The target is a putative P-loop kinase from an unclassified Marseillevirus.

Target sequence: MFSLKFSELFCGRKQQQKKTVGLVGDSGIGKTRELWKINGAFCGSHVPTKNYEEHLIETKNGVILVLDISGDIGTVQNPRELVSRCDILFGSFGSSPELLNFWREQTRDARCFFEMVALENLEQRLETI

Starting minibinder sequence: NEELERELAFMLQRLENTFEAFIEAIESGRAEPEIIEMILEDAEDVISRIIEVIERMEEEAQQ

All structures and binding effects described here come from computation, not experiment.

## Design 1: position 20

Leucine in place of the binder's Glu20 is predicted to destabilize the complex greatly. The glutamate, in helix 1, grazes target Arg125, whereas leucine finds no lasting partner. Binder Arg14 also stops packing against target Ile88 and Glu115, and binder Asn17 loses its hydrogen bond to target Thr128.

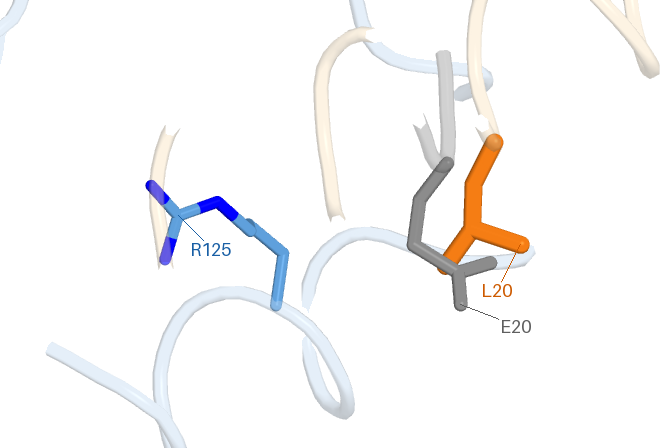
Leucine in place of Glu20 beside target Arg125, with the old side chain gray, the new one orange and the target's residues blue. Each close-up shows one of several predicted models, with close polar atoms joined by dashes; the discussion ignores those that don't recur across predictions.

## Design 2: positions 24 and 45

Tyrosine in place of Glu24, with proline in place of Asp45, is expected to hurt binding. Tyrosine rests against target Phe93, Ala118 and Glu120, but gives up a salt bridge to Arg125 and hydrogen bonds to Asn121 and the Ala118 backbone. Position 45 makes no stable contact either way, though proline may distort helix 2, so either mutation could be responsible.

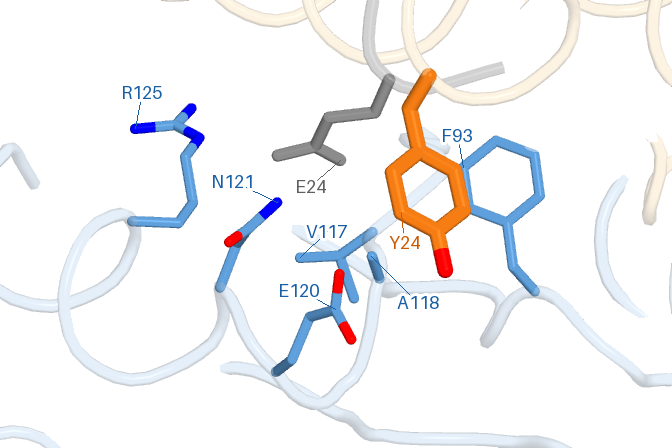
Tyrosine in place of Glu24, with target Phe93, Ala118, Glu120, Asn121 and Arg125.

## Design 3: position 42

With tyrosine in place of Asp42, the binder is far less likely to bind, by the model. The aspartate, in helix 2, forms a salt bridge with target Arg104. The variant cannot be placed reliably, perhaps because the ring is too bulky for this site.

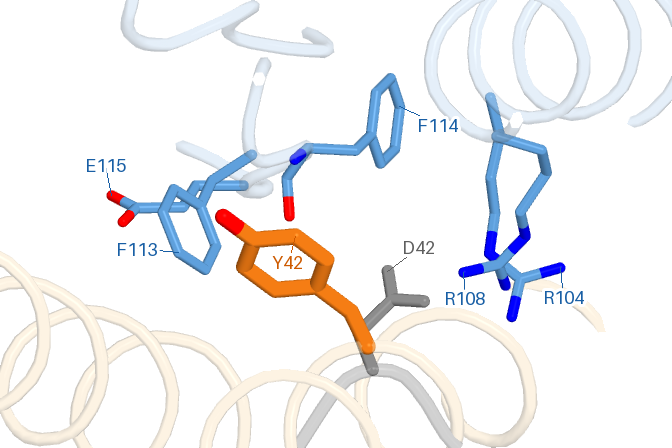
Tyrosine in place of Asp42, overlaid on the parent pose near target Arg104 and Phe114.

## Design 4: positions 38 and 42

Glutamine in place of Met38 and tyrosine in place of Asp42 give a design predicted to bind much worse. Met38 packs against target Arg104, Phe114 and Met116, a largely hydrophobic patch, and the variant has no dependable pose. Tyr42 does comparable damage alone, so the effect of glutamine is unresolved.

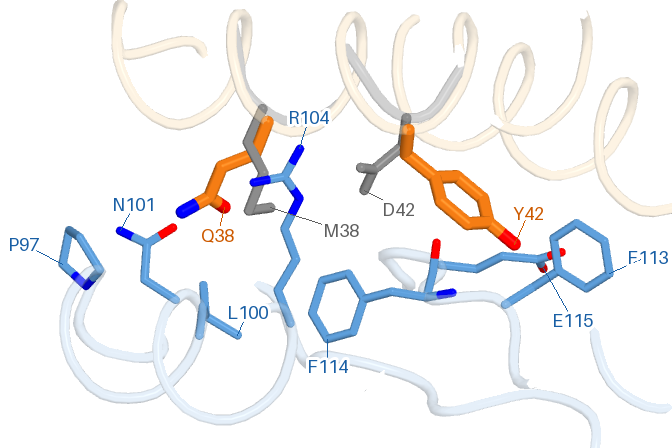
Glutamine in place of Met38 and tyrosine in place of Asp42, overlaid on the parent pose near target Arg104 and Phe114.

## Design 5: positions 9 and 32

Glycine in place of Ala9, with threonine in place of Glu32, is expected to make a much weaker binder. Ala9 only brushes target Ser7, and Glu32, in the binder's loop, brushes target Pro97. Such light contacts do not explain why the pose becomes uncertain, although glycine may loosen helix 1.

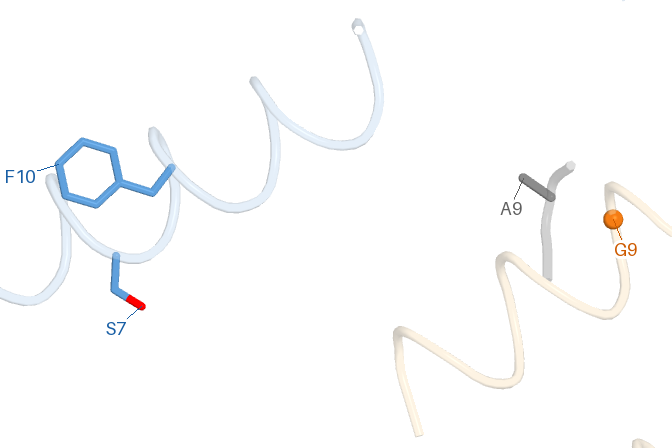
Glycine in place of Ala9, with target Ser7 and Phe10.

## Design 6: positions 8 and 45

Methionine in place of Leu8 and glutamate in place of Asp45 are together predicted to destabilize the complex severely. Neither original residue touches the target consistently, yet the variant has no reliable placement. The contacts offer no explanation.

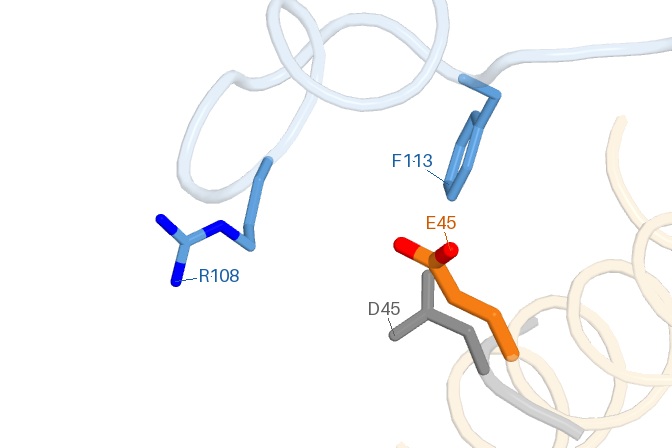
Glutamate in place of Asp45, with target Arg108 and Phe113.

## Design 7: positions 17 and 41

Glutamate in place of Asn17, with isoleucine in place of Glu41, is expected to hurt binding badly. Asn17 packs against target Arg125 and hydrogen-bonds to Thr128, while Glu41 pairs with target Arg104. No trustworthy pose emerges. Isoleucine cannot form a salt bridge and glutamate lacks the amide's hydrogen-bond donor, so both may contribute.

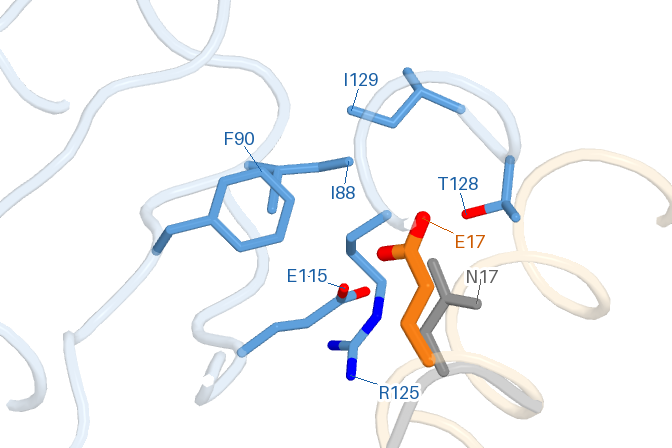
Glutamate in place of Asn17, overlaid on the parent pose near target Glu115, Arg125 and Thr128.

## Design 8: positions 24 and 38

A design with glutamine in place of Glu24 and tyrosine in place of Met38 is predicted to bind far worse. Its pose is undetermined. Glutamine removes the charge that pairs with target Arg125, and tyrosine may crowd target Phe114 and Met116.

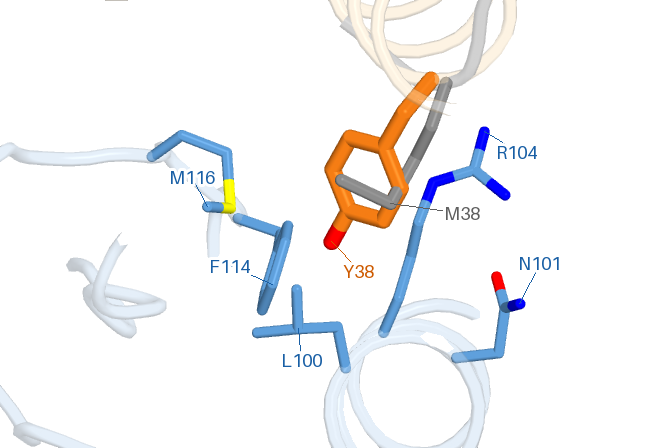
Tyrosine in place of Met38, overlaid on the parent pose near target Arg104, Phe114 and Met116.

## Design 9: position 20

Glutamine in place of Glu20 is predicted to stabilize the complex. The glancing contact with target Arg125 becomes real packing, and binder Ile35 gains contact with target Met116. Since leucine also removes the charge but fares poorly, the site seems to prefer a neutral side chain that remains polar. This design becomes the parent sequence.

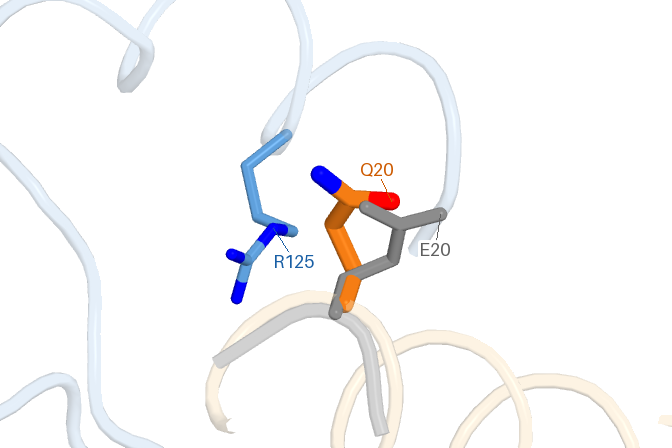
Glutamine in place of Glu20, beside target Arg125.

## Design 10: positions 12 and 38

Valine in place of Leu12, with tyrosine in place of Met38, leaves the binder much less likely to bind, by the model. Leu12 lies lightly against target Phe10, while Met38 is well packed. Both designs containing Tyr38 lack a credible pose, which casts suspicion on the ring, but neither tests it alone.

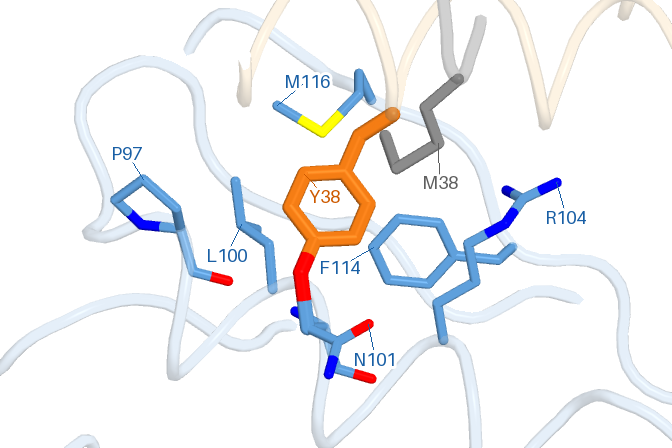
Tyrosine in place of Met38, with target Leu100, Arg104, Phe114 and Met116.

## Design 11: position 10

Methionine in place of the binder's Phe10 is expected to give a far weaker binder. The ring in helix 1 spans target Lys19, Ile88 and Phe113, but methionine reaches only Phe113. Binder Arg14 also loses contact with Ile88. A broad aromatic face probably covers this surface better than a narrow, flexible chain.

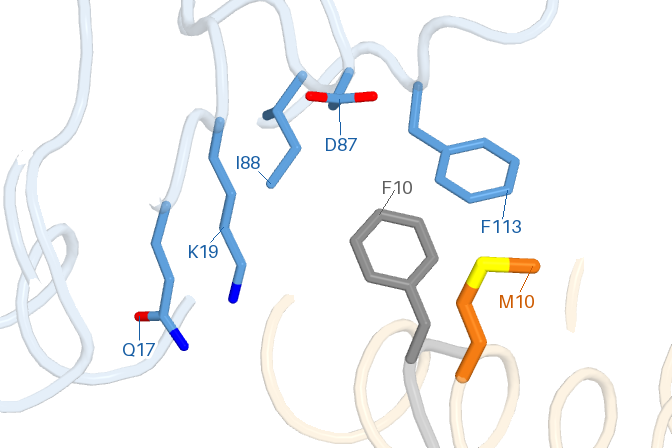
Methionine in place of binder Phe10, with target Lys19, Ile88 and Phe113.

## Design 12: positions 11 and 22

Alanine in place of Met11 and methionine in place of Phe22 are expected to hurt considerably. Alanine loses the packing on target Phe113, the binder shifts, and its Phe10 leaves target Lys19 and Ile88. Position 22 has no persistent target contact either way, but could matter through the binder's fold.

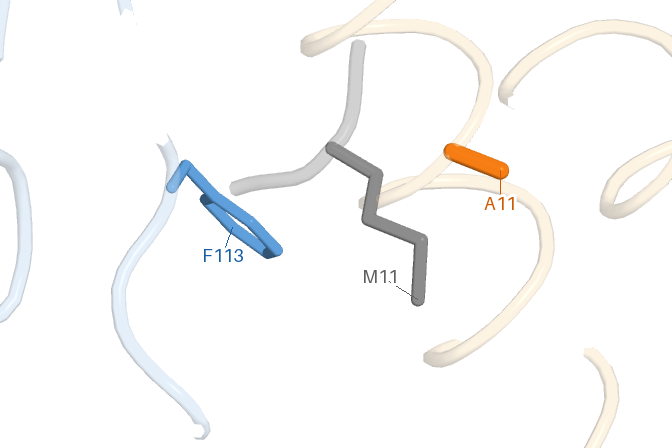
Alanine in place of Met11, beside target Phe113.

## Design 13: positions 10 and 32

With methionine in place of binder Phe10 and serine in place of Glu32, the design is predicted to bind much worse. Methionine again keeps only target Phe113, and serine weakens the contact with target Pro97. The Phe10 mutation causes a large predicted loss by itself, and serine does not rescue it.

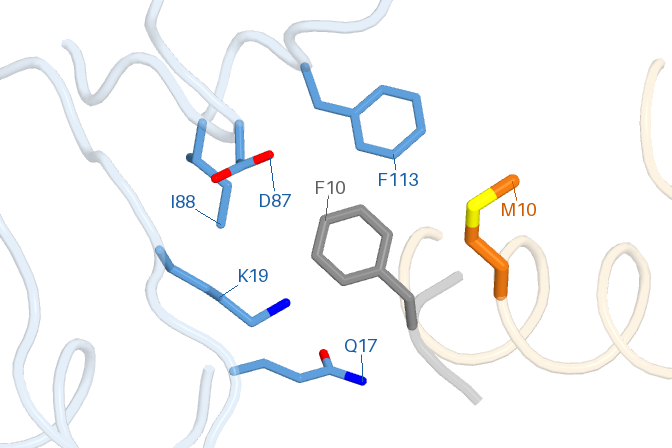
Methionine in place of binder Phe10, with target Lys19, Ile88 and Phe113.

## Design 14: position 21

Glutamate in place of Ala21 is predicted to destabilize the complex sharply. The alanine, in helix 1, sits against target Met116, and the variant cannot be positioned with confidence. A longer, charged side chain probably does not fit this close hydrophobic contact.

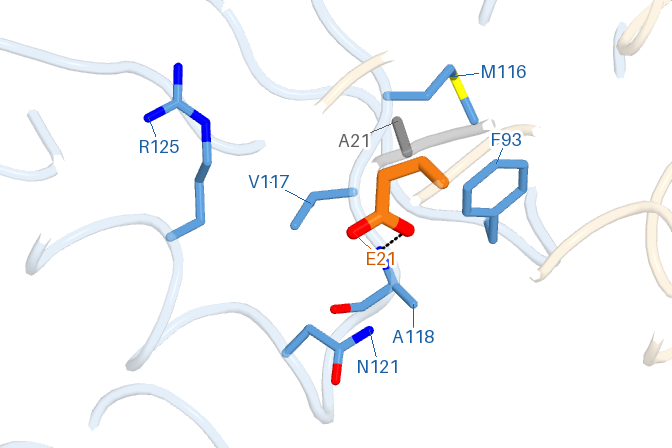
Glutamate in place of Ala21, with target Phe93, Met116 and Arg125.

## Design 15: position 17

Arginine in place of Asn17 is expected to make a much weaker binder. It gains a salt bridge to target Glu115, but loses the hydrogen bonds to Thr128 and brings positive charge close to Arg125. The pose shifts, drawing binder Phe10 off target Lys19 and Ile88. A short, neutral amide appears better suited to this site between opposite charges.

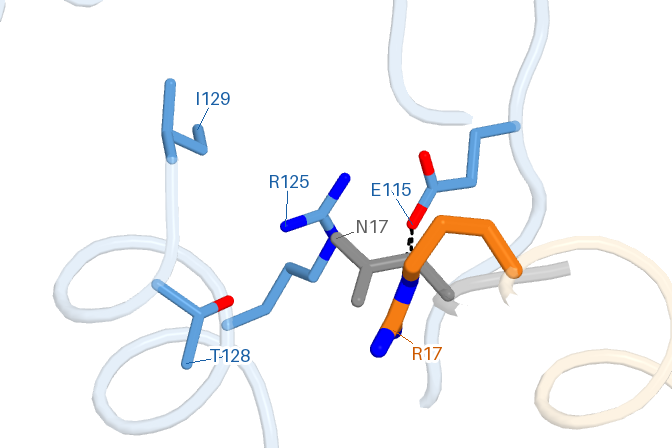
Arginine in place of Asn17, with target Glu115, Arg125 and Thr128.

## Design 16: positions 38 and 42

Isoleucine in place of Met38, with asparagine in place of Asp42, is predicted to bind better. Isoleucine keeps target Phe114 and Met116 and exchanges Arg104 for Leu100 and Asn101. Asparagine gives up the Arg104 salt bridge, but packs against Phe114 and hydrogen-bonds to its backbone. Both changes plausibly suit this edge of a target strand, though their contributions cannot be separated. Both are carried forward.

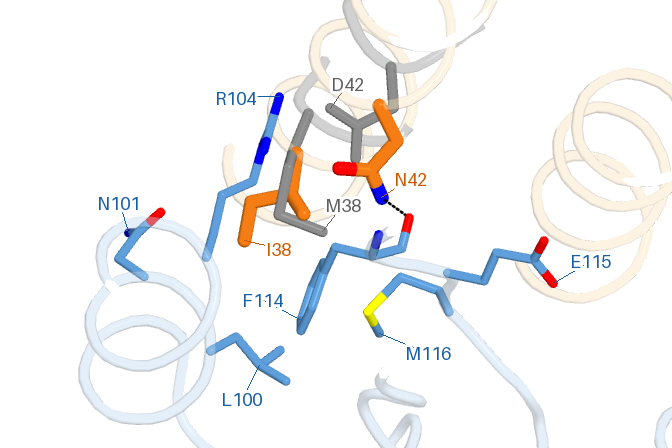
Isoleucine in place of Met38 and asparagine in place of Asp42, with target Leu100, Asn101, Arg104, Phe114 and Met116.

## What the predictions favor

Design 16, carrying Gln20, Ile38 and Asn42, is the best overall. It has a confidently modelled interface and is predicted to bind far better than the starting sequence.

Final sequence: NEELERELAFMLQRLENTFQAFIEAIESGRAEPEIIEIILENAEDVISRIIEVIERMEEEAQQ

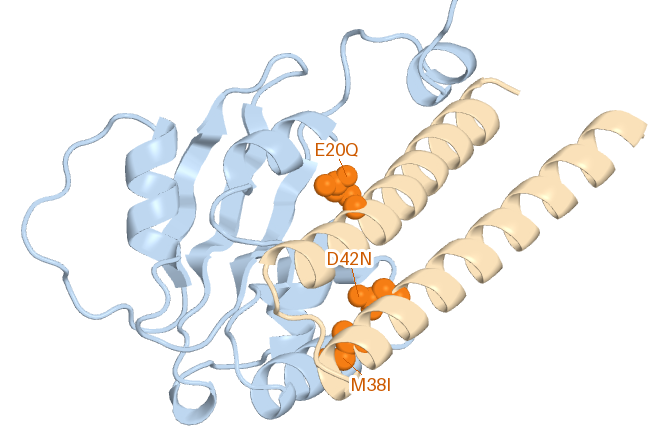
The final complex, with the target pale blue, the binder pale orange and the side chains that differ from the start as orange spheres.

The predictions favor hydrophobic cover for the target's strands. Binder position 10 needs an aromatic ring across target Lys19, Ile88 and Phe113, with Met11 alongside. Target Met116 is best met by a small residue at binder position 21 and aliphatic chains at 38 and 39.

Among polar contacts, the model favors neutral amides at binder positions 17, 20 and, alongside Ile38, 42, although Gln20 makes no clear contact in the final complex. The best design also retains salt bridges from binder Arg14, Glu24, Arg30 and Glu41 to target Glu115, Arg125, Glu120 and Arg104, respectively.

The single mutations argue against methionine at binder position 10, arginine at 17, leucine at 20, glutamate at 21 and tyrosine at 42. On weaker evidence from paired mutations, tyrosine at 38, loss of the charge at 24, and proline or glycine within the helices are also best avoided.